# Design review: a minibinder for the DhaL domain of mouse triokinase/FMN cyclase

The starting design was a 65-residue helical minibinder, set against a mostly helical face of its target, the DhaL domain of mouse triokinase/FMN cyclase.

Target sequence: KQMALVLDRICTTLIGLEEHLNALDRAAGDGDCGSTHSRAAKAIQGWLKEGPSLTSPAQVLSRLSVLLLERMGGSSGALYGLFLTAAAQPLKAKTDLPTWSAAMDAGLESMQKYGKAAPGDRTMLDSLWAAAQEFQAWKSPGASLLPVLTKAVKSAEAAAEATKNMEAGAGRASYISSAQLDQPDPGAVAAAAIFRAILE

Starting binder: SKDLDEILADPEERIKFMKMLARIFASEGYTVDEIIDIFEDILDLYGVDDDEGLDYMEEYIKENY

Folding the sequences together gives this model.
Amino acid sequence: KQMALVLDRICTTLIGLEEHLNALDRAAGDGDCGSTHSRAAKAIQGWLKEGPSLTSPAQVLSRLSVLLLERMGGSSGALYGLFLTAAAQPLKAKTDLPTWSAAMDAGLESMQKYGKAAPGDRTMLDSLWAAAQEFQAWKSPGASLLPVLTKAVKSAEAAAEATKNMEAGAGRASYISSAQLDQPDPGAVAAAAIFRAILE
Amino acid sequence: SKDLDEILADPEERIKFMKMLARIFASEGYTVDEIIDIFEDILDLYGVDDDEGLDYMEEYIKENY
Repeated sequence: KQMALVLDRICTTLIGLEEHLNALDRAAGDGDCGSTHSRAAKAIQGWLKEGPSLTSPAQVLSRLSVLLLERMGGSSGALYGLFLTAAAQPLKAKTDLPTWSAAMDAGLESMQKYGKAAPGDRTMLDSLWAAAQEFQAWKSPGASLLPVLTKAVKSAEAAAEATKNMEAGAGRASYISSAQLDQPDPGAVAAAAIFRAILE
Repeated sequence: SKDLDEILADPEERIKFMKMLARIFASEGYTVDEIIDIFEDILDLYGVDDDEGLDYMEEYIKENY
């Protein structure tokens, strides 16, 4: 499967979700989550038009990290950038399934350390973490790509939906409007959509 | 288009990259110490040793943010 096709599908998906993610973000945020992800997607599409080499996953993730840090902005761009920076390193040695699982783990470790958040805090981490737990199956002998990826996508989507029932970081900050309590976190929705785009 | 290995290997590009990160994280409310910790971890991940660059960046952040 060509990396360029996967990246373009991710970008097209995020651009298509722009208004939906903005609407989710208006309930408890600035209303710009969709615009932020769409800006990143358009920057990636612009990079793809330059005809870059996409044969090394580690180099691709490294370049994406720089692009997101430069062009996406906000805490989301910073956190995805840190995630990709860490995830690229294991992939320099090997690109097999166990190594892709390790790359996801490395990216999540970095994002949690610097993002000051954990699974259950109603963030993009909820979806990413759920997928990474399913990817652990790739570390076992005989693991198949598509069954595990399919389960990871479904788990990420379920985790994103579950954020609608979460309190923001537990405690007094949970006095967010009832609309936020009724709607999933837009960052988690976007993260799940990225995995769905990779699968399809 | 340069990847992180190329950027971090070149002292001038490394500093430009770190200045970009400093702007982003400072605007998000990160402290100087938190930002320098991020730089240290990134440099360690990529096998780069640049104590002089880190000292420069610490002063740069204090002066600009």

From binder helix 1, Leu4 and Ile7 covered target Val66, while Asp5 paired with target Lys92. Helix 2 gathered Phe17, Met20, Leu21 and Ile24 around target Leu69, and the loop residue Tyr30 hydrogen-bonded to the backbone of target Tyr114. In helix 3, Glu34 and Asp41 formed salt bridges with target Lys116 and Lys113, while Ile42, Leu45 and Tyr46 lay across target Thr85, Ala86 and Gln89.

All structures and outcomes here are computed predictions, plausible but untested by experiment.

## M20I and K62R

With M20I and K62R, the mutant ranked level with the start and was not kept. Binder Ile20 still met target Glu70 but no longer reached target Leu69, a loss that seemed tolerable. Position 62, in binder helix 4, made no lasting contact as lysine or arginine.

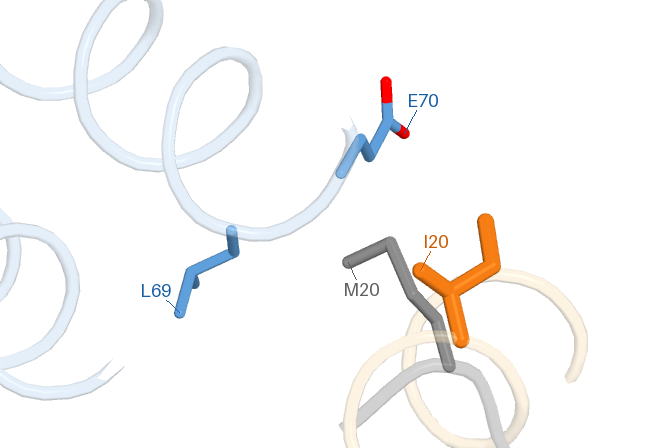
M20I beside target Leu69 and Glu70, with the old side chain gray, the new one orange and target residues blue. In every panel, a dashed line is a polar contact in that particular model; only those that persist from model to model count as bonds in the text.

## D3S

D3S left the ranking essentially unchanged, so the start remained the running best. Asp3, in the binder's opening loop, had only grazed target Gln59 and Ser62. The serine could not be placed reliably, which left little to interpret.

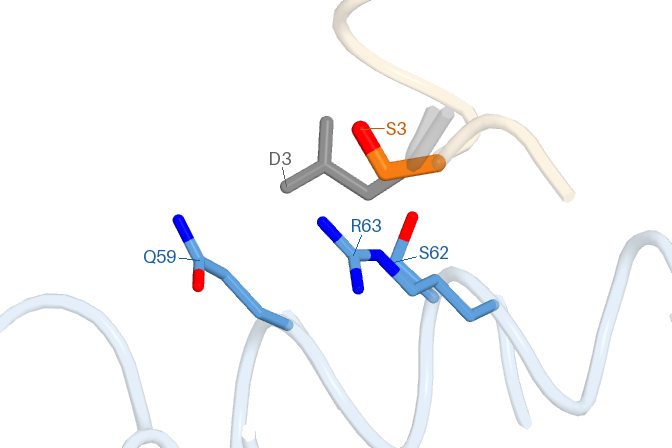
D3S with target Gln59, Ser62 and Arg63.

## M20L, F39S and D41Y

Combining M20L, F39S and D41Y improved the modelled interface greatly, and all three were carried forward. Binder Asp41 had bridged to target Lys113 and hydrogen-bonded to target Tyr114. Tyr41 gave up those bonds, lay against target Ser110 and Tyr114, and hydrogen-bonded to that serine. A ring probably covers this patch better than a small carboxylate, which is costly to withdraw from water.

Binder Leu20 kept methionine's contacts with target Leu69 and Glu70, and position 39 stayed off the interface. This mutant alone could not apportion the credit.

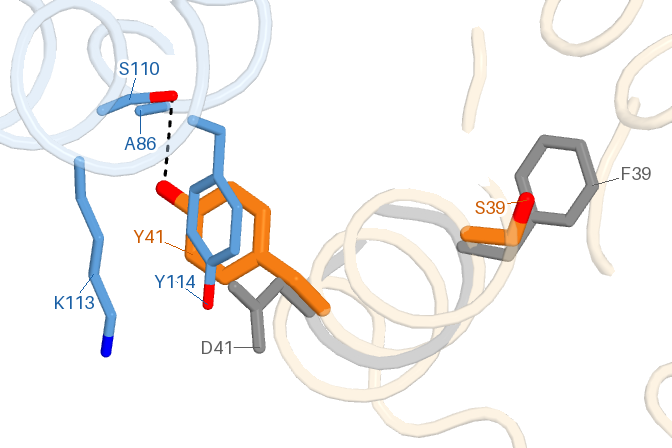
D41Y and F39S with target Ala86, Ser110, Lys113 and Tyr114.

## L21A and I42F

The mutant carrying L21A and I42F scored below the running best. Shortening binder Leu21 removed its contact with target Leu69. Phe42 reached target Leu82 as well as Thr85, but nearby binder Leu45 lost target Ala86, and binder Tyr46 lost its backbone hydrogen bond to target Thr85. Either a cavity at position 21 or crowding at 42 could have been responsible.

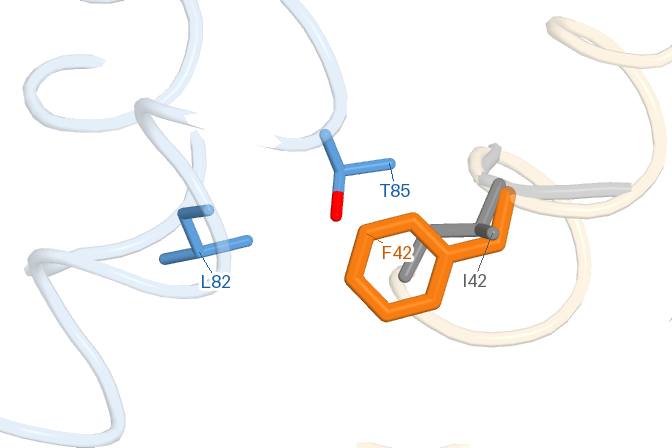
I42F against target Leu82 and Thr85.

## E28N, S39I and Y41F

E28N, S39I and Y41F together made no clear difference and were not adopted. Binder Phe41 covered target Ser110 and Tyr114 without tyrosine's hydrogen bond, suggesting that the ring mattered more than the hydroxyl. Binder Asn28, in helix 2, preserved glutamate's bond to the backbone of target Ser75, while Ile39 found no stable partner on the target.

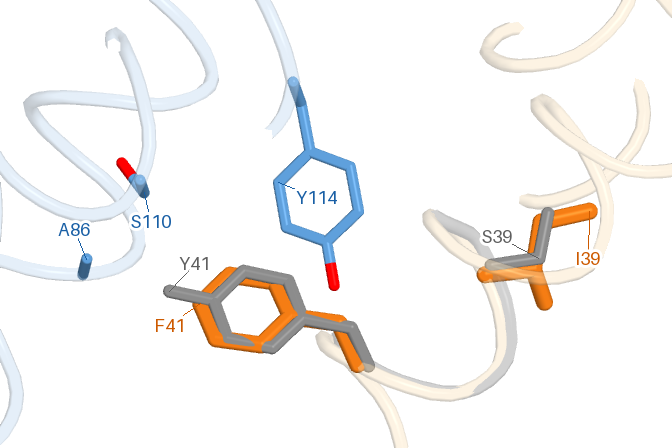
Y41F and S39I with target Ala86, Ser110 and Tyr114.

## S1P, Y41D and I42F

With S1P, Y41D and I42F, the design was expected to be a weaker binder. Its Asp41 still touched target Tyr114 but left target Ser110 uncovered. Phe42 again reached target Leu82, accompanied by the same losses at binder Leu45 and Tyr46. Binder Pro1 gained contacts with target Trp47 and Arg63, apparently too little to offset the changes in helix 3.

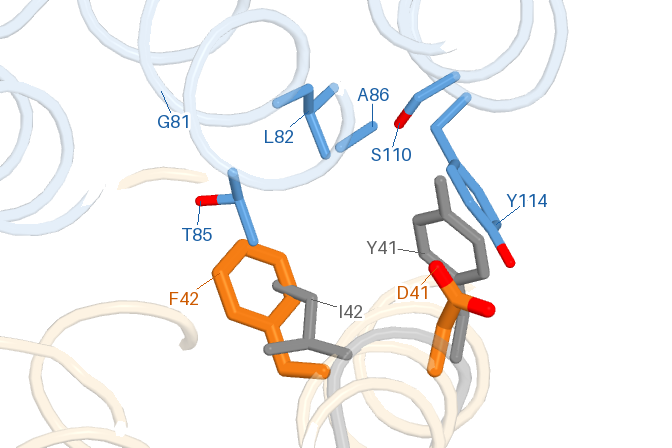
Y41D and I42F with target Leu82, Thr85, Ser110 and Tyr114.

## I24V and E28N

The pair I24V and E28N ranked better and joined the running best. Binder Val24 held target Leu69 and Ala78 as isoleucine had, with less bulk. Binder Asn28 hydrogen-bonded to the backbone of target Gly74 as well as Ser75. Shorter side chains may have let helix 2 settle more comfortably there, though neither change was tested alone and E28N had already appeared in a mutant that brought no gain.

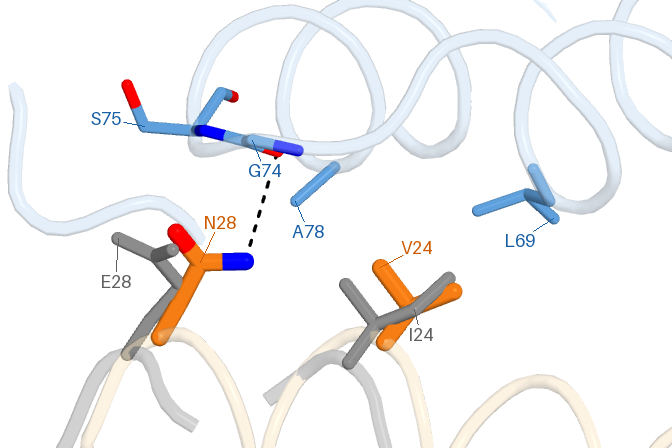
E28N and I24V with target Leu69, Gly74, Ser75 and Ala78.

## L4Y, L20E and Y41A

Under L4Y, L20E and Y41A, the modelled interface deteriorated severely. None of the new residues had a dependable placement, so only the old contacts offered clues. Binder Leu4 had fitted against target Val66 and Thr85, binder Leu20 against target Leu69 and Glu70, and binder Tyr41 against target Ser110 and Tyr114. Extra bulk, an acid facing an acid and a missing ring may each have contributed.

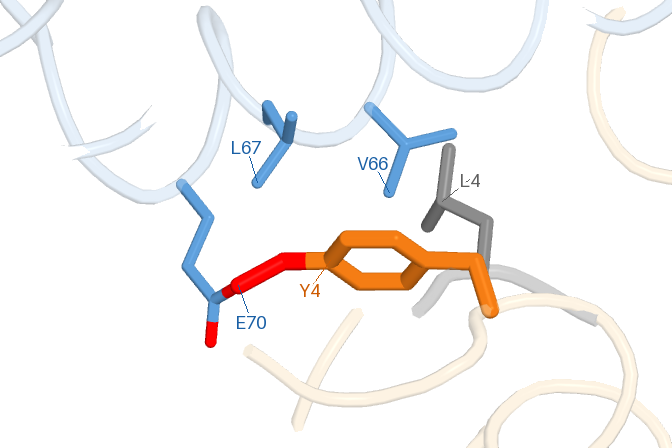
L4Y near target Val66, Leu67 and Glu70, with the old binder superimposed on the new pose.

## L21I and E34Q

L21I with E34Q scored on a par with the running best and was set aside. Binder Ile21 engaged target Leu69 more fully than leucine had, while Gln34 gave up the salt bridge to target Lys116. The effects may have cancelled, or both may have been small.

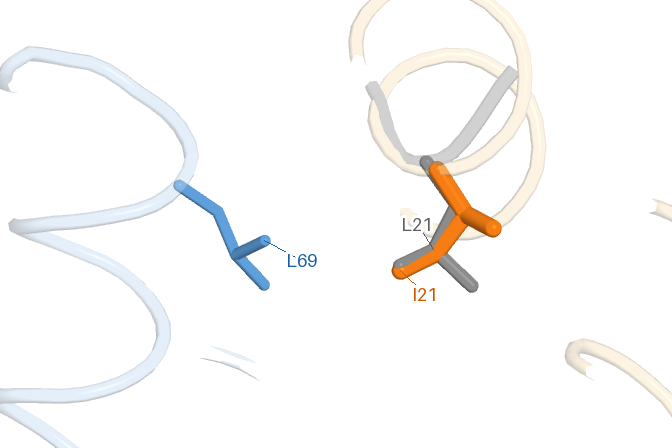
L21I beside target Leu69.

## Y41D

On its own, the reversion Y41D ranked worse. Binder Asp41 recovered its salt bridge with target Lys113 and its hydrogen bond to target Tyr114, yet lost contact with target Ser110. This isolated the value of tyrosine over aspartate: aromatic coverage appeared to be worth more than polar bonds, for which water also competes.

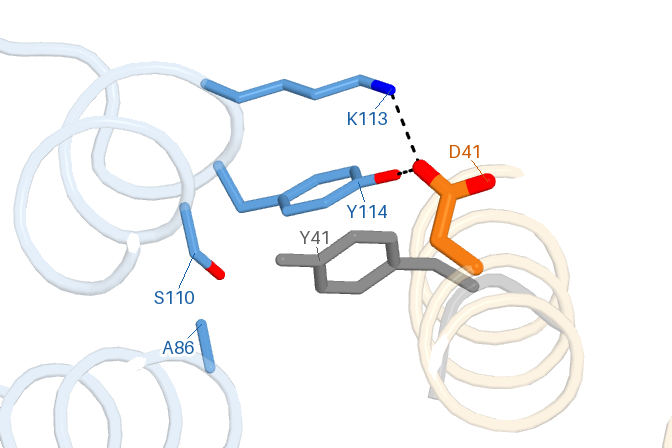
Y41D with target Ala86, Ser110, Lys113 and Tyr114.

## D5Q and V24Y

D5Q and V24Y sent the mutant far below the running best. Binder Gln5 lost the salt bridge to target Lys92. Tyr24 made more contacts than valine, including hydrogen bonds to the backbone of target Leu69 and Gly73, but binder Asn28 lost its bond to target Ser75 and helix 3 shed contacts too. The large ring may have disturbed the binder's seating, although the lost charge pair could also have mattered.

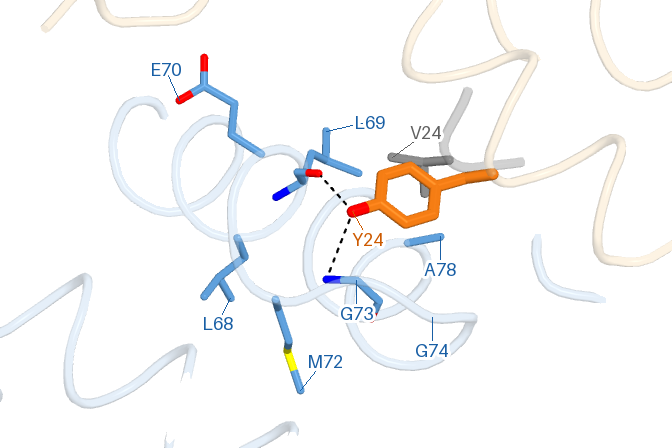
V24Y among target Leu69, Gly73, Gly74 and Ala78.

## S1D and L20N

The S1D and L20N mutant was predicted to bind more weakly. Binder Asp1 retained the hydrogen bond to target Trp47 but brought a negative charge close to target Glu50. Binder Asn20 exchanged leucine's nonpolar contact with target Leu69 for a bond to its backbone. Since Ile20 had lost that contact without evident cost, polarity at position 20 or repulsion at position 1 seemed the likelier cause.

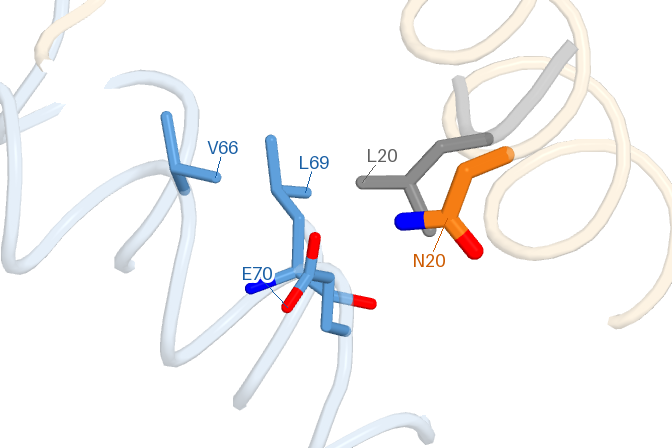
L20N with target Val66, Leu69 and Glu70.

## L4N

The single change L4N made the modelled interface deteriorate. Binder Leu4 had spanned target Val66 and Thr85, whereas asparagine engaged only target Ser62. Binder Ile7 and Phe17 also lost their respective contacts with target Val66 and Leu69. The leucine probably anchored a hydrophobic cluster that a polar amide could not support.

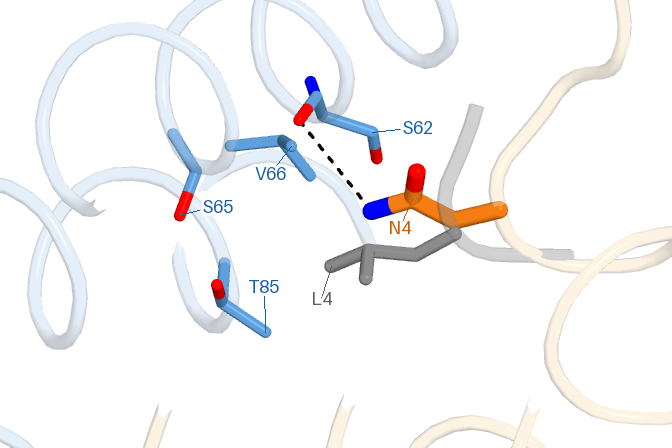
L4N with target Ser62, Ser65, Val66 and Thr85.

## I7F, N28F and D37F

Introducing phenylalanines through I7F, N28F and D37F produced a mutant that ranked worse. Binder Phe7 stayed on target Val66, and Phe37 leaned more fully on target Tyr114. Binder Phe28, however, could not reproduce asparagine's bonds to the backbone of target Gly74 and Ser75. Binder Asp5 also lost its salt bridge and Tyr41 its contact with target Ser110, so no single cause stood out.

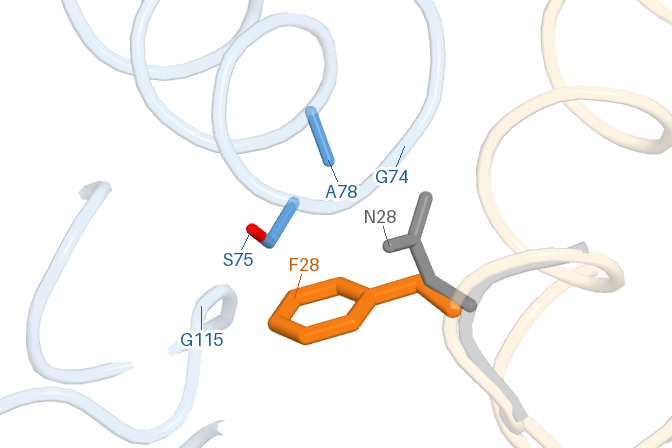
N28F with target Gly74, Ser75, Ala78 and Gly115.

## N28S, I38M and Y41W

Together, N28S, I38M and Y41W scored below the running best. In helix 3, Met38 extended to target Leu82 and Trp41 to target Ala86, but binder Leu45 and Tyr46 lost packing, perhaps displaced by the added reach. Binder Ser28 seemed too short to maintain the hydrogen bonds to target Gly74 and Ser75.

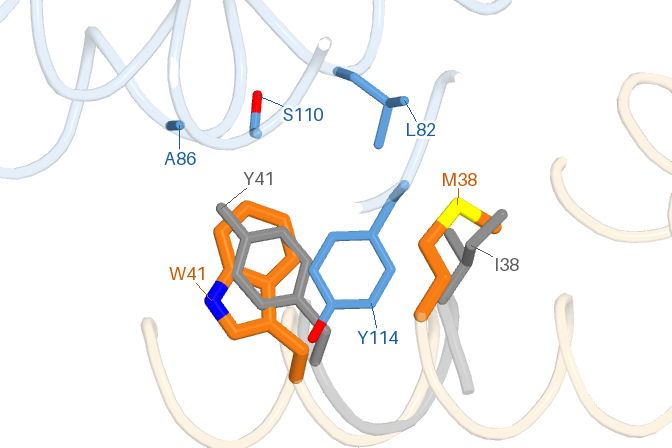
Y41W and I38M with target Leu82, Ala86, Ser110 and Tyr114.

## E40R

E40R ranked slightly better and was carried forward. Neither glutamate nor arginine at this position in binder helix 3 touched the target consistently, so the contacts did not explain the gain. Reducing the binder's considerable negative charge was one possible reason.

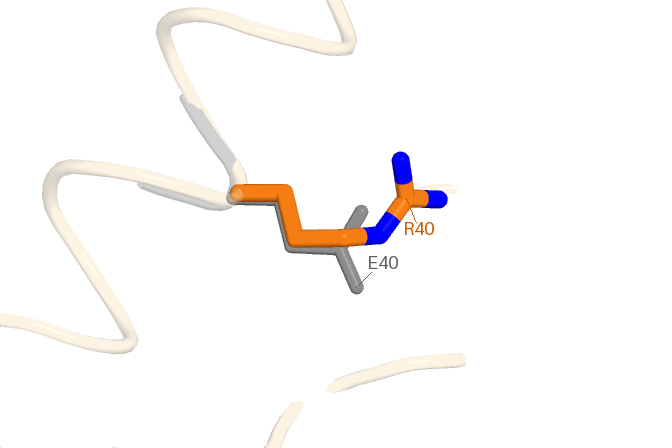
E40R, with no target residue near enough to be shown.

## F17M, N28T and Y46L

With F17M, N28T and Y46L, the ranking hardly moved, and the running best stood. Binder Met17 shifted from target Leu69 to target Val66. Thr28 rested against target Gly74 and Ser75 without hydrogen bonds, and binder Leu46 kept contact with target Thr85 while losing tyrosine's bonds to it and to target Gln89. Those polar links appeared dispensable in this combination.

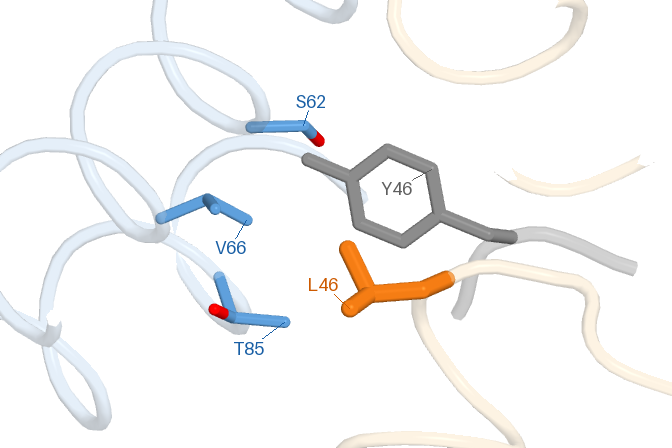
Y46L near target Ser62, Val66 and Thr85, with the old binder superimposed on the new pose.

## S1A, V24E and Y30L

S1A, V24E and Y30L gave what was expected to be a much weaker binder. Its Glu24 put a charge against hydrophobic target Leu69 and lost target Ala78. Binder Leu30 could not make tyrosine's hydrogen bonds to the backbone of target Tyr114 and Gly115. Binder Ala1 kept its backbone bond to target Arg63, making the other two changes the more plausible causes.

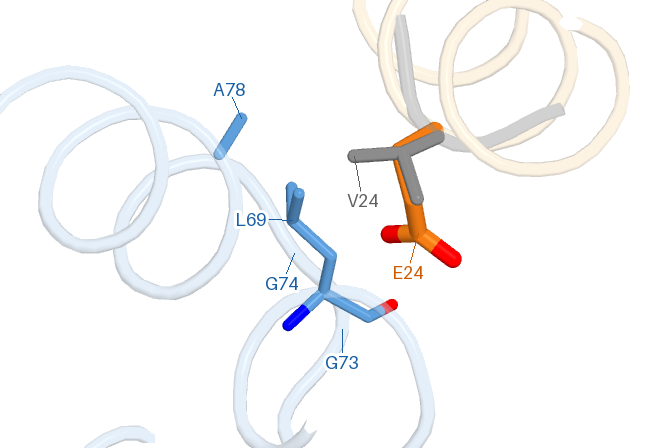
V24E with target Leu69, Gly73, Gly74 and Ala78.

## Y30E and E34Y

The swap of Y30E and E34Y ranked worse. Binder Glu30 took over the salt bridge to target Lys116, and binder Tyr34 bonded to the backbone of target Lys113 and Tyr114. Binder Asn28, however, lost hold of target Ser75. Similar chemical groups were apparently less useful when presented from each other's positions.

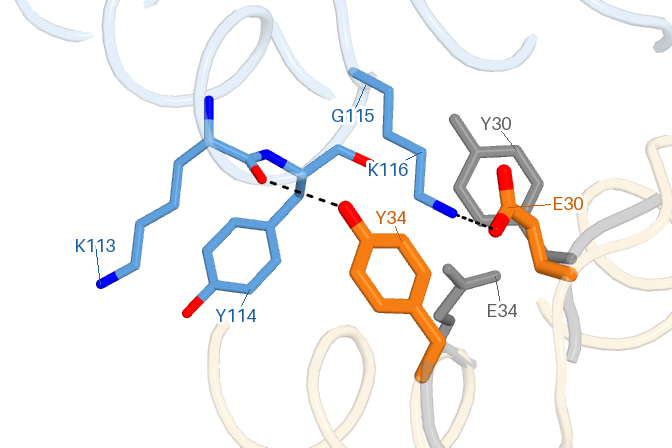
E34Y and Y30E with target Lys113, Tyr114, Gly115 and Lys116.

## The final design: M20L, I24V, E28N, F39S, E40R and D41Y

The best design overall carried these six changes. It ranked far better than the start, and its interface was predicted with moderate confidence.

Final binder: SKDLDEILADPEERIKFMKLLARVFASNGYTVDEIIDISRYILDLYGVDDDEGLDYMEEYIKENY

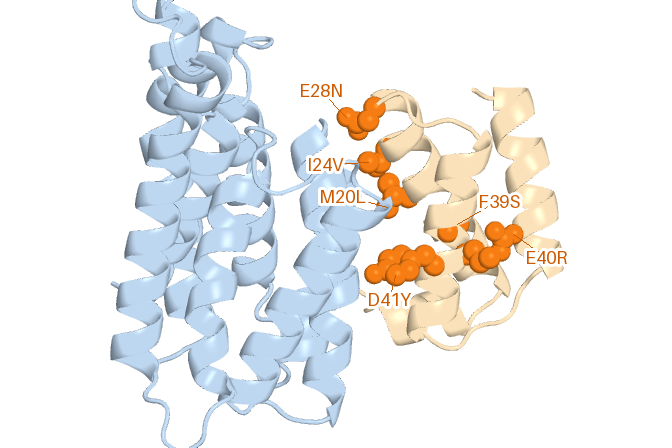
The final complex, with the target pale blue, the binder pale orange and side chains that differ from the start as orange spheres.

## What this target wants from a binder

The clearest predicted preferences, each backed by a single change, were tyrosine at binder position 41, over target Ser110 and Tyr114, and leucine at position 4, against target Val66 and Thr85. Phenylalanine also seemed acceptable at 41.

On the weaker evidence of combined changes, the predictions favored nonpolar residues at binder positions 20 and 21 near target Leu69, a compact valine at 24, and asparagine at 28 beside target Gly74 and Ser75, with threonine tolerated. They also favored retaining binder Tyr30 against the backbone of target Tyr114 and Gly115, and possibly binder Asp5 opposite target Lys92.

The predictions disfavored aspartate at binder position 41 and asparagine at 4. Mutants with polar residues at 20, bulk or an acid at 24, or phenylalanine at 42 also fared poorly, although always alongside other changes. Added contacts often failed to help when existing ones slipped elsewhere.